Shaping a minibinder for a Dyadobacter SRPBCC domain

A glutamate lies on a strand of this target, a negative charge in a site otherwise rich in methionines and aromatic rings. The target is an SRPBCC domain-containing protein from Dyadobacter, possibly just one domain of it, and the binder is a helical miniprotein of 72 residues. Every structure and every effect on binding described here comes from computation, not experiment.

Target: METKRIEEAILINAPAEKIWQVITEDKYNRDWLIEFGAGNIADTDWHEGSKALFMDESKSGMAGVIEESRPFEKITVAYTGIVTDGEEDYESEMAQQMNGYREVYILEEKGDAVRLSISCDMDKEYYDDMAAAWRKALEKMKELSENL

Starting binder: SSKEFARLAGVSWRLLPWVLAVYDSAERRRAERAASGDDDEEAEERDRAKVRQARRLLEKWERRARRALERQ

This is the structural model for those sequences.
């Protein structure tokens, strides 16, 4: 499977603490997760070592672990499987192929602003559409953060 | 349009491309093994399992999309 790494970033005029809230708190992250489908949620507490499920309305999506969580600086999600209709699958051959894929959020102070960067792996054929979705999500995260 | 399909099926745009990519790559490897006479039975079994699972999910999502269109 040929993959390409999505790398997108945006400059946000808000403190890192507010951006962190927008990423990790359900009432805010629902507003940018919709760029990946109606009713998309993050079912996790965002603490290092915790399970994370990123699901749509059908309770289908991606399953992983919060591999790293450095408050106000960095989050790494390591994918370990899938979830379909609420059923978590870590052992099937398809689920096992997810191992090694990561989604990384980085916050970097840039003077009075903060740069939020994301990187994640995506199949080459779907790269353009997914990168566009991430750019829209980042714009929404900027809007939310600057109006907190 | 796979984005329109995802919307109608109510499936995450994160998961759908992954399932499609897994399906396509497994089928390609199976075809390459068949064409070259490669008899790696373990690789073939792993790829067949991926194809079966991906097909079940895609067929389920296709039925959801079809029902959504009937309601419009």
């Amino acid at each position: 499977m040929e993959t390409k790494r999505i790398e997108e970033a945006i400059l946000i005029n808000a403190p890192a603490e507010k951006i962190w809230q927008v990423i990790t708190e359900d009432k805010y992250n629902r507003d940018w997760l919709i760029e990946f489908g109606a009713g998309n949620i993050a079912d996790t507490d965002w603490h290092e070592g915790s399970k994370a499920l990123f699901m749509d309305e059908s309770k289908s999506g991606m399953a992983g672990v919060i591999e790293e969580s450095r408050p106000f600086e960095k989050i790494t999600v390591a994918y370990t499987g899938i979830v379909t209709d609420g059923e978590e699958d870590y052992e099937s051959e398809m689920a096992q192929q997810m191992n090694g894929y990561r989604e990384v959020y980085i916050l970097e102070e840039k003077g009075d602003a903060v740069r939020l960067s994301i990187s994640c792996d995506m199949d080459k054929e779907y790269y353009d559409d997914m990168a566009a979705a991430w750019r829209k999500a980042l714009e929404k995260m900027k809007e939310l953060s600057e109006n907190l | 349009s796979s984005k329109e399909f995802a919307r109608l099926a109510g499936v995450s745009w994160r998961l759908l491309p992954w399932v499609l990519a897994v399906y396509d790559s497994a089928e390609r490897r199976r075809a390459e093994r068949a064409a070259s006479g490669d008899d790696d039975e373990e690789a073939e079994e792993r790829d067949r399992a991926k194809v079966r699972q991906a097909r079940r999910l895609l067929e389920k999502w296709e039925r959801r999309a079809r029902r959504a269109l009937e309601r419009q």

That glutamate is the target's E103. The binder meets the site with a loop and its second and third helices. Each step mutates the best design so far and is judged against it, and mutations carry forward only where stated.

Step 1. What is R29E/L57I likely to do to binding?

Prediction: Likely nothing. The binder's R29, on the second helix, only grazes the target's M1 and Q97, and glutamate there has no lasting contact. On the third helix, isoleucine rests against the target's T84 just as leucine does, so little seems to be lost or gained.

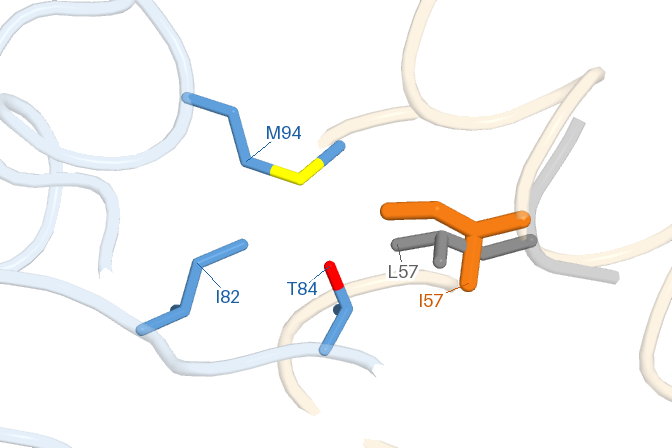
L57I near the target's I82, T84 and M94, with the old side chain gray, the new one orange and target residues blue. Here and below, any dashes link polar atoms that lie close in one sampled model; a bond that most other predictions lack is treated as absent in the text.

Step 2. Does K3R/V19W tend to improve or spoil predicted binding?

Prediction: It tends to spoil it badly, leaving no reliable model of the complex. K3, on the binder's first helix, has no stable contact, whereas V19, on the second, lies against the target's M94. Crowding by tryptophan is a more plausible cause than the mild lysine-to-arginine swap, though the two are not separated.

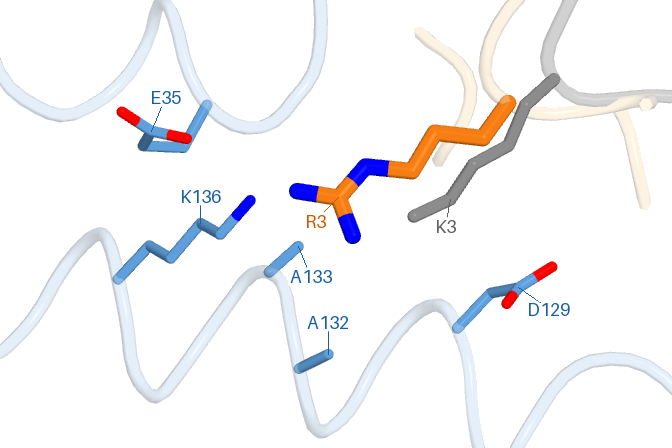
K3R with the target's E35, D129, A132, A133 and K136.

Step 3. Is V19W/L20Y expected to weaken binding?

Prediction: Yes, greatly, and the binder again cannot be placed with confidence. Its V19 and L20 ordinarily touch the target's M94 and Y126, and both become bulky aromatics. V19W is common to this step and the previous one, which raises suspicion without isolating it.

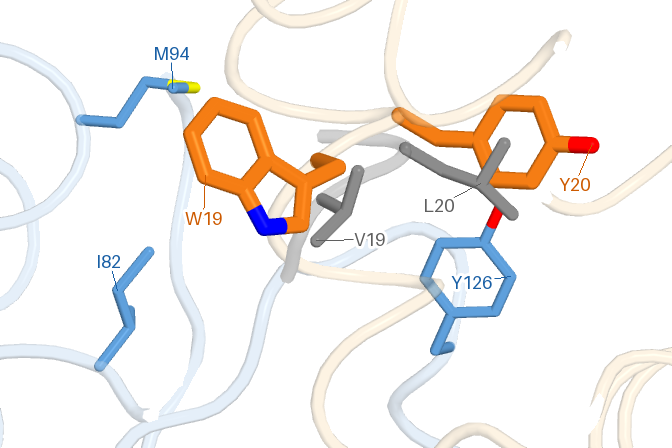
V19W and L20Y with the target's I82, M94 and Y126.

Step 4. What is S12K/A49D likely to do to binding?

Prediction: Likely diminish it sharply, with no trustworthy bound arrangement. The binder's loop residue S12 hydrogen-bonds to the target's N40 and, through a backbone interaction, to D56, while A49 on the third helix touches the target's E93. Lysine may be too long for the serine's niche, and aspartate may repel E93. Either could be responsible.

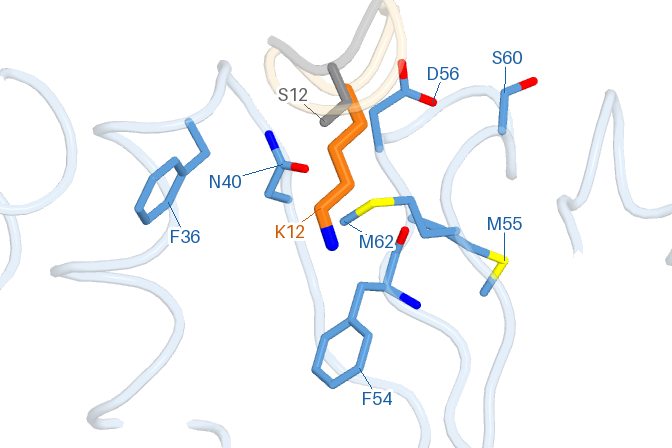
S12K among the target's F36, N40, F54, D56 and M62.

Step 5. Would R14A tend to improve or spoil binding in the model?

Prediction: It tends to spoil it severely. From the binder's loop, R14 lies against the target's F36, hydrogen-bonds to Y79 and forms a salt bridge with E103. Alanine merely brushes the target's F36 and M130. Arginine apparently suits this spot because its long stem covers nonpolar surface while its charged tip reaches the glutamate.

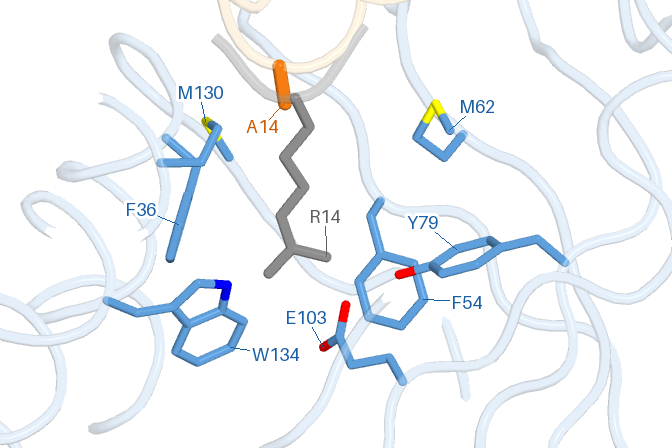
R14A with the target's F36, Y79, E103 and M130.

Step 6. Does L57F weaken computed binding?

Prediction: Yes, it does. Leucine touches the target's T84, while phenylalanine also reaches I82 and M94, and the binder's V22 picks up the target's M1. The added contacts do not explain the loss. Since isoleucine is tolerated in step 1, the rigid ring may simply fit less comfortably than an aliphatic side chain.

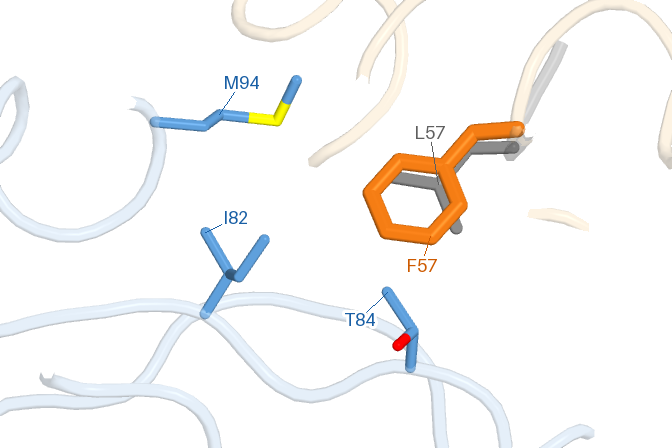
L57F with the target's I82, T84 and M94.

Step 7. What is K3E/L15Q likely to do to binding?

Prediction: Likely diminish it greatly, and no dependable complex emerges. The binder's K3 has no regular partner, but L15, early in the second helix, nestles against the target's S60, G61, M62 and I82. Burying a polar amide there could be costly, although the charge reversal at position 3 may contribute.

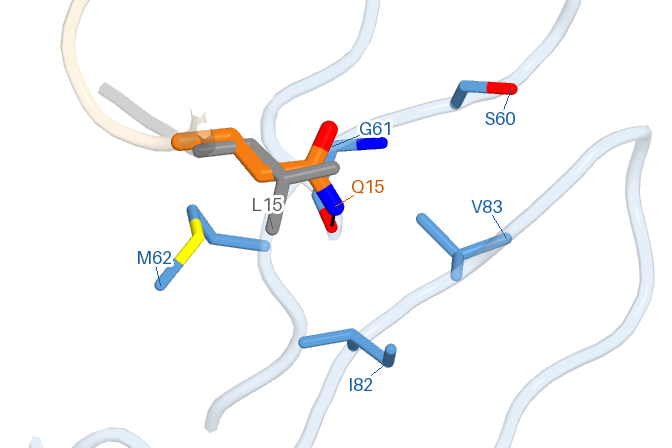
L15Q with the target's S60, G61, M62, I82 and V83.

Step 8. Does L15I tend to improve or spoil predicted binding?

Prediction: It seems to do neither. Isoleucine keeps the target's G61 and I82 but gives up S60 and M62, while the binder's R14 gains the target's F54. This patch appears to accept more than one hydrophobic shape.

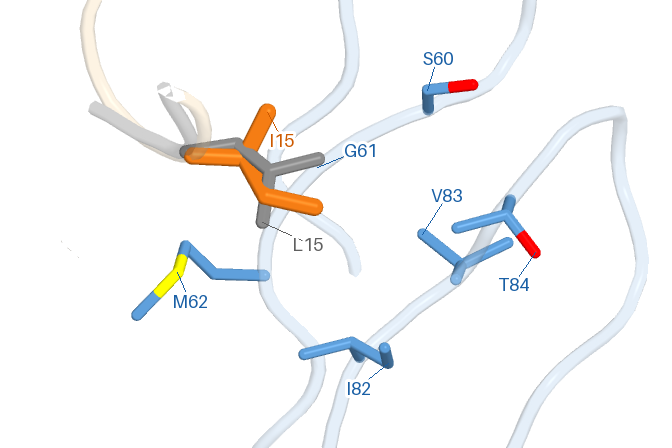
L15I with the target's S60, G61, M62, I82 and T84.

Step 9. Is A54E expected to weaken binding?

Prediction: Yes, drastically, leaving the binder's placement uncertain. A54, on its third helix, makes only glancing contact with the target's M94. Glutamate presumably forces bulk and charge into a tight, nonpolar space. A residue with little contact is not necessarily free to change.

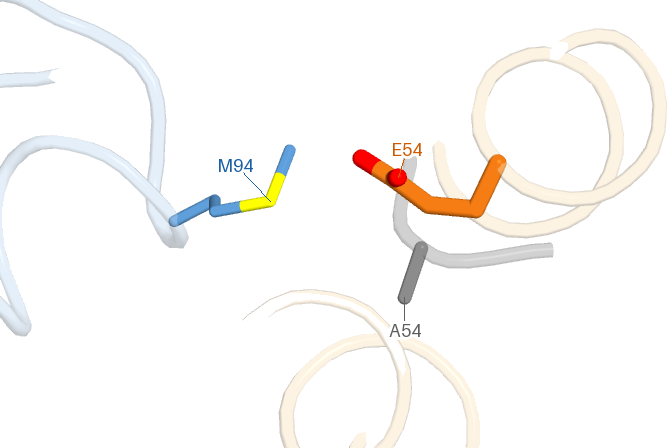
A54E beside the target's M94.

Step 10. What is W18F likely to do to binding?

Prediction: Likely enhance it. The tryptophan on the binder's second helix sits among the target's M1, Q97, M98 and Y101. Phenylalanine keeps these neighbours and adds I82 and M94, while the binder's R14 gains the target's M130 and its V22 gains M1. The smaller ring probably settles more snugly into this largely hydrophobic pocket. W18F is carried forward.

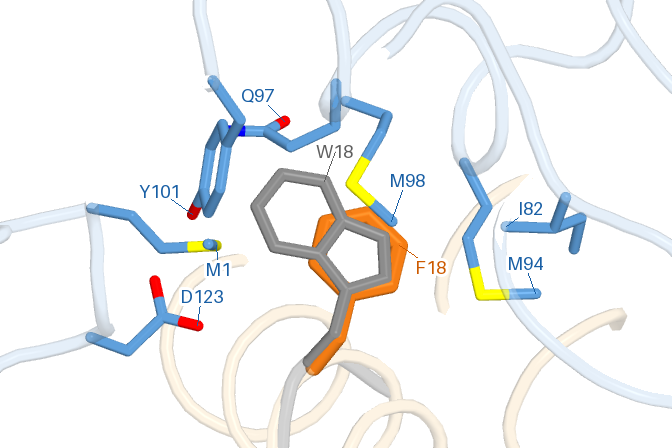
W18F among the target's M1, I82, M94, Q97, M98 and Y101.

Step 11. Would G10R tend to improve or spoil binding in the model?

Prediction: It tends to spoil it. G10, in the binder's loop, skims the target's D56 and S58. Arginine forms a salt bridge with the target's E57, but the binder's R14 loses the target's M130. Perhaps the loop needs a backbone shape that glycine adopts easily, and an exposed salt bridge cannot compensate.

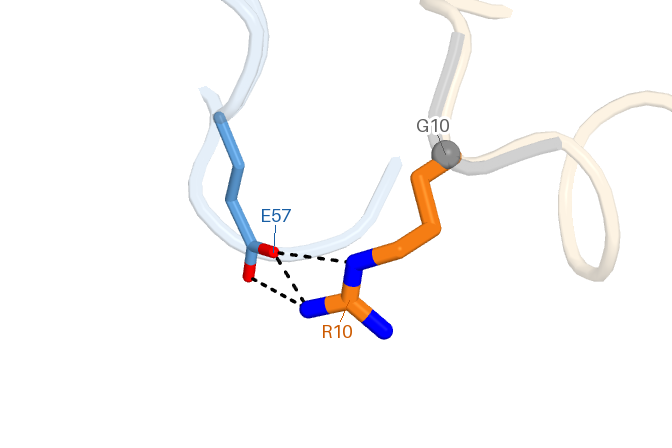
G10R with the target's E57.

Step 12. Does F18N/R64K weaken computed binding?

Prediction: Yes, severely, and no convincing complex is found. Small, polar asparagine replaces the binder's ring in the pocket around the target's M94, M98 and Y101. On the third helix, R64 hydrogen-bonds to the target's S58 and pairs with D85, and lysine retains its charge but not its broad hydrogen-bonding tip. The emptied pocket looks the likelier cause, though both mutations may matter.

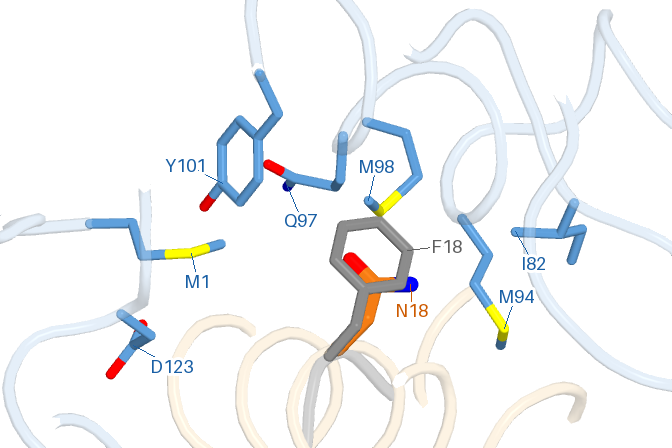
F18N among the target's M1, I82, M94, Q97, M98 and Y101.

Step 13. What is R64A likely to do to binding?

Prediction: Likely diminish it. Alanine reaches neither the target's S58 nor D85. The binder's G10 gains a backbone hydrogen bond to S58, but its S12 loses the bond to the target's N40. The arginine thus seems useful, yet removing it costs less than the pair in step 12, which points further toward F18N there.

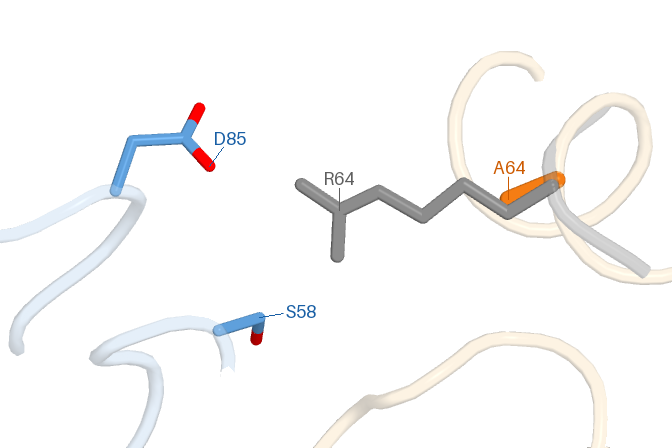
R64A with the target's S58 and D85.

Step 14. Does L15F/K50M tend to improve or spoil predicted binding?

Prediction: It tends to improve it. Phenylalanine keeps leucine's contacts with the target's S60, G61 and I82 and extends to T84. On the third helix, K50 lies against the target's E93 and hydrogen-bonds to Q97, whereas methionine trades that bond for packing against E93, M94 and Q97. Elsewhere the binder's F18 loses the target's I82, and its V19 loses M94. Broader nonpolar coverage may explain the gain, but neither mutation can be credited alone. Both join W18F in the best design so far.

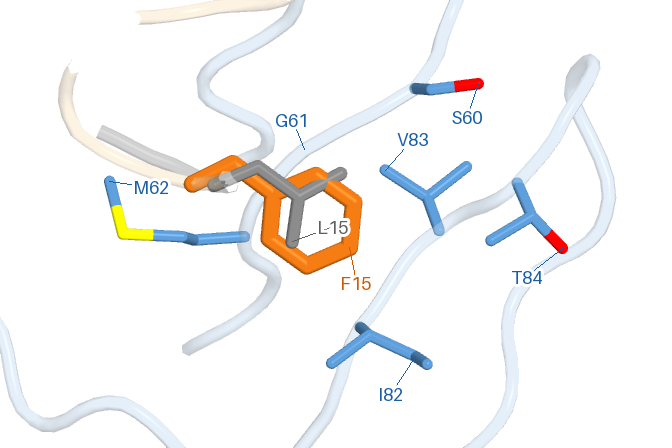
L15F with the target's S60, G61, M62, I82 and T84.

Step 15. Is V11S expected to weaken binding?

Prediction: Yes, it is. Valine and serine at this loop position both only graze the target's F36 and D56, so their own contacts offer no explanation. The binder's F15 exchanges the target's T84 for M62, and its L57 also loses T84. Valine may help hold the loop and nearby helices in position.

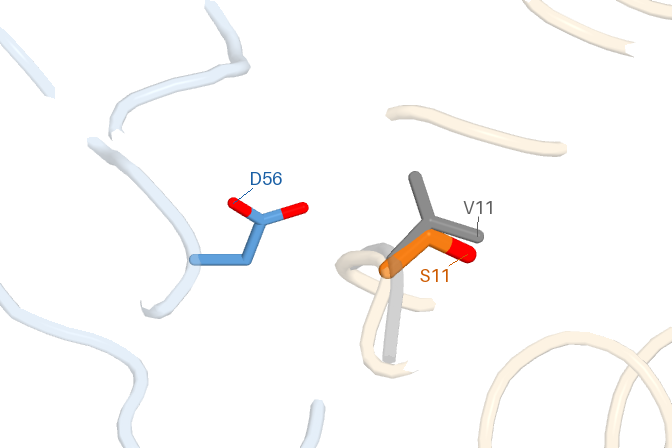
V11S near the target's D56.

Step 16. What is M50I likely to do to binding?

Prediction: Likely nothing. Isoleucine covers the target's E93, M94 and Q97 as methionine does, although the binder's F18 slips away from the target's M1 and M94. Nonpolar character seems to matter more here than exact shape. Methionine stays.

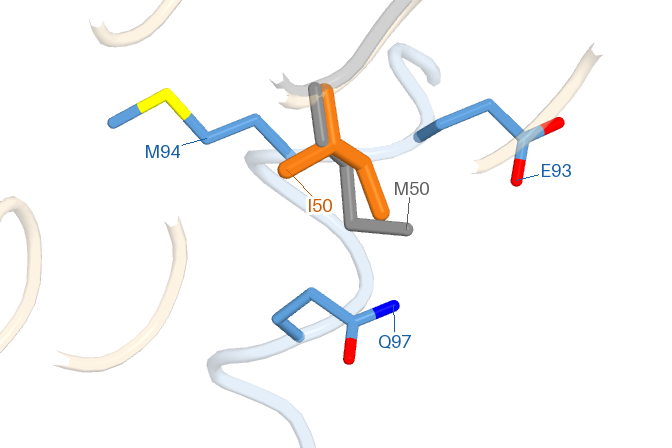
M50I with the target's E93, M94 and Q97.

Step 17. Would R14I/F15E tend to improve or spoil binding in the model?

Prediction: It tends to spoil it badly. Isoleucine keeps arginine's contacts with the target's F36 and M62 and adds M130, but cannot pair with E103. Glutamate touches the target's G61 and hydrogen-bonds to its backbone, abandoning S60, I82 and T84. The binder's F18 and V19 regain the target's I82 and M94, respectively, while its S12 loses N40 and its L57 loses M94. The missing salt bridge and the charge on a hydrophobic patch probably both hurt, though their shares are unknown.

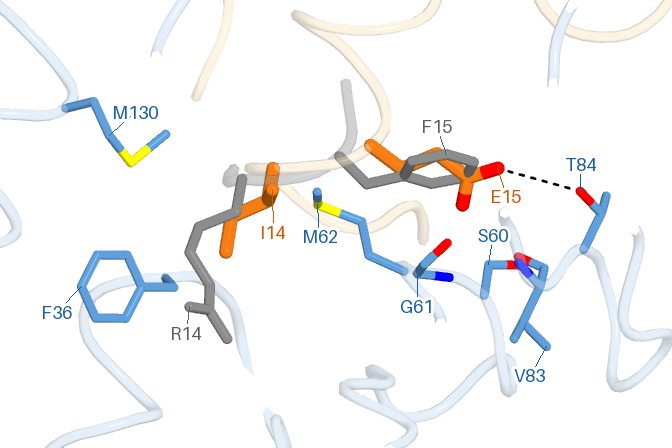
R14I and F15E with the target's F36, S60, G61, M62, T84 and M130.

The best design overall carries L15F/W18F/K50M. It is predicted to bind far better than the starting design, and its interface is modelled with confidence.

Final binder: SSKEFARLAGVSWRFLPFVLAVYDSAERRRAERAASGDDDEEAEERDRAMVRQARRLLEKWERRARRALERQ

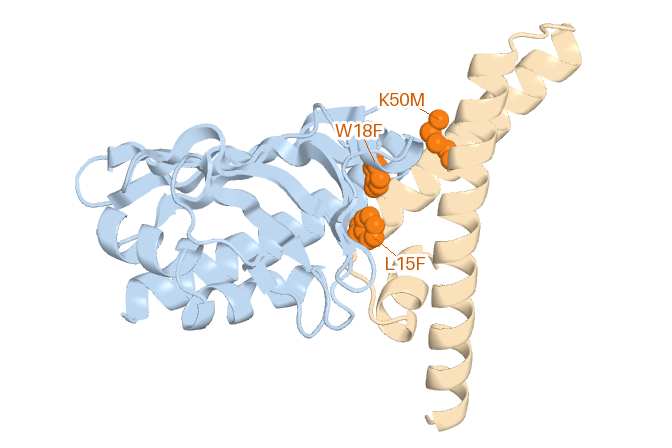
The final complex, with the target pale blue, the binder pale orange and side chains that differ from the start as orange spheres.

The predictions favor a binder with arginine at 14 to reach the target's E103, phenylalanine at 18 for the pocket around M94, M98 and Y101, and a hydrophobic side chain at 15 over G61 and I82. Phenylalanine at 15 does well together with methionine at 50, where isoleucine also serves. Binder position 57 suits leucine or isoleucine against the target's T84, and 64 suits arginine for S58 and D85. The binder's W13, against the target's F36 and M130, and Q53, bonded to D89 and S92, also sit in the interface but go untested.

The predictions also favor keeping the binder's G10 and V11 and avoiding glutamate at 54 or phenylalanine at 57. Polar replacements at 15 and 18, large aromatics at 19 and 20, and charges at 12 and 49 look risky, though each is seen only in a paired mutation.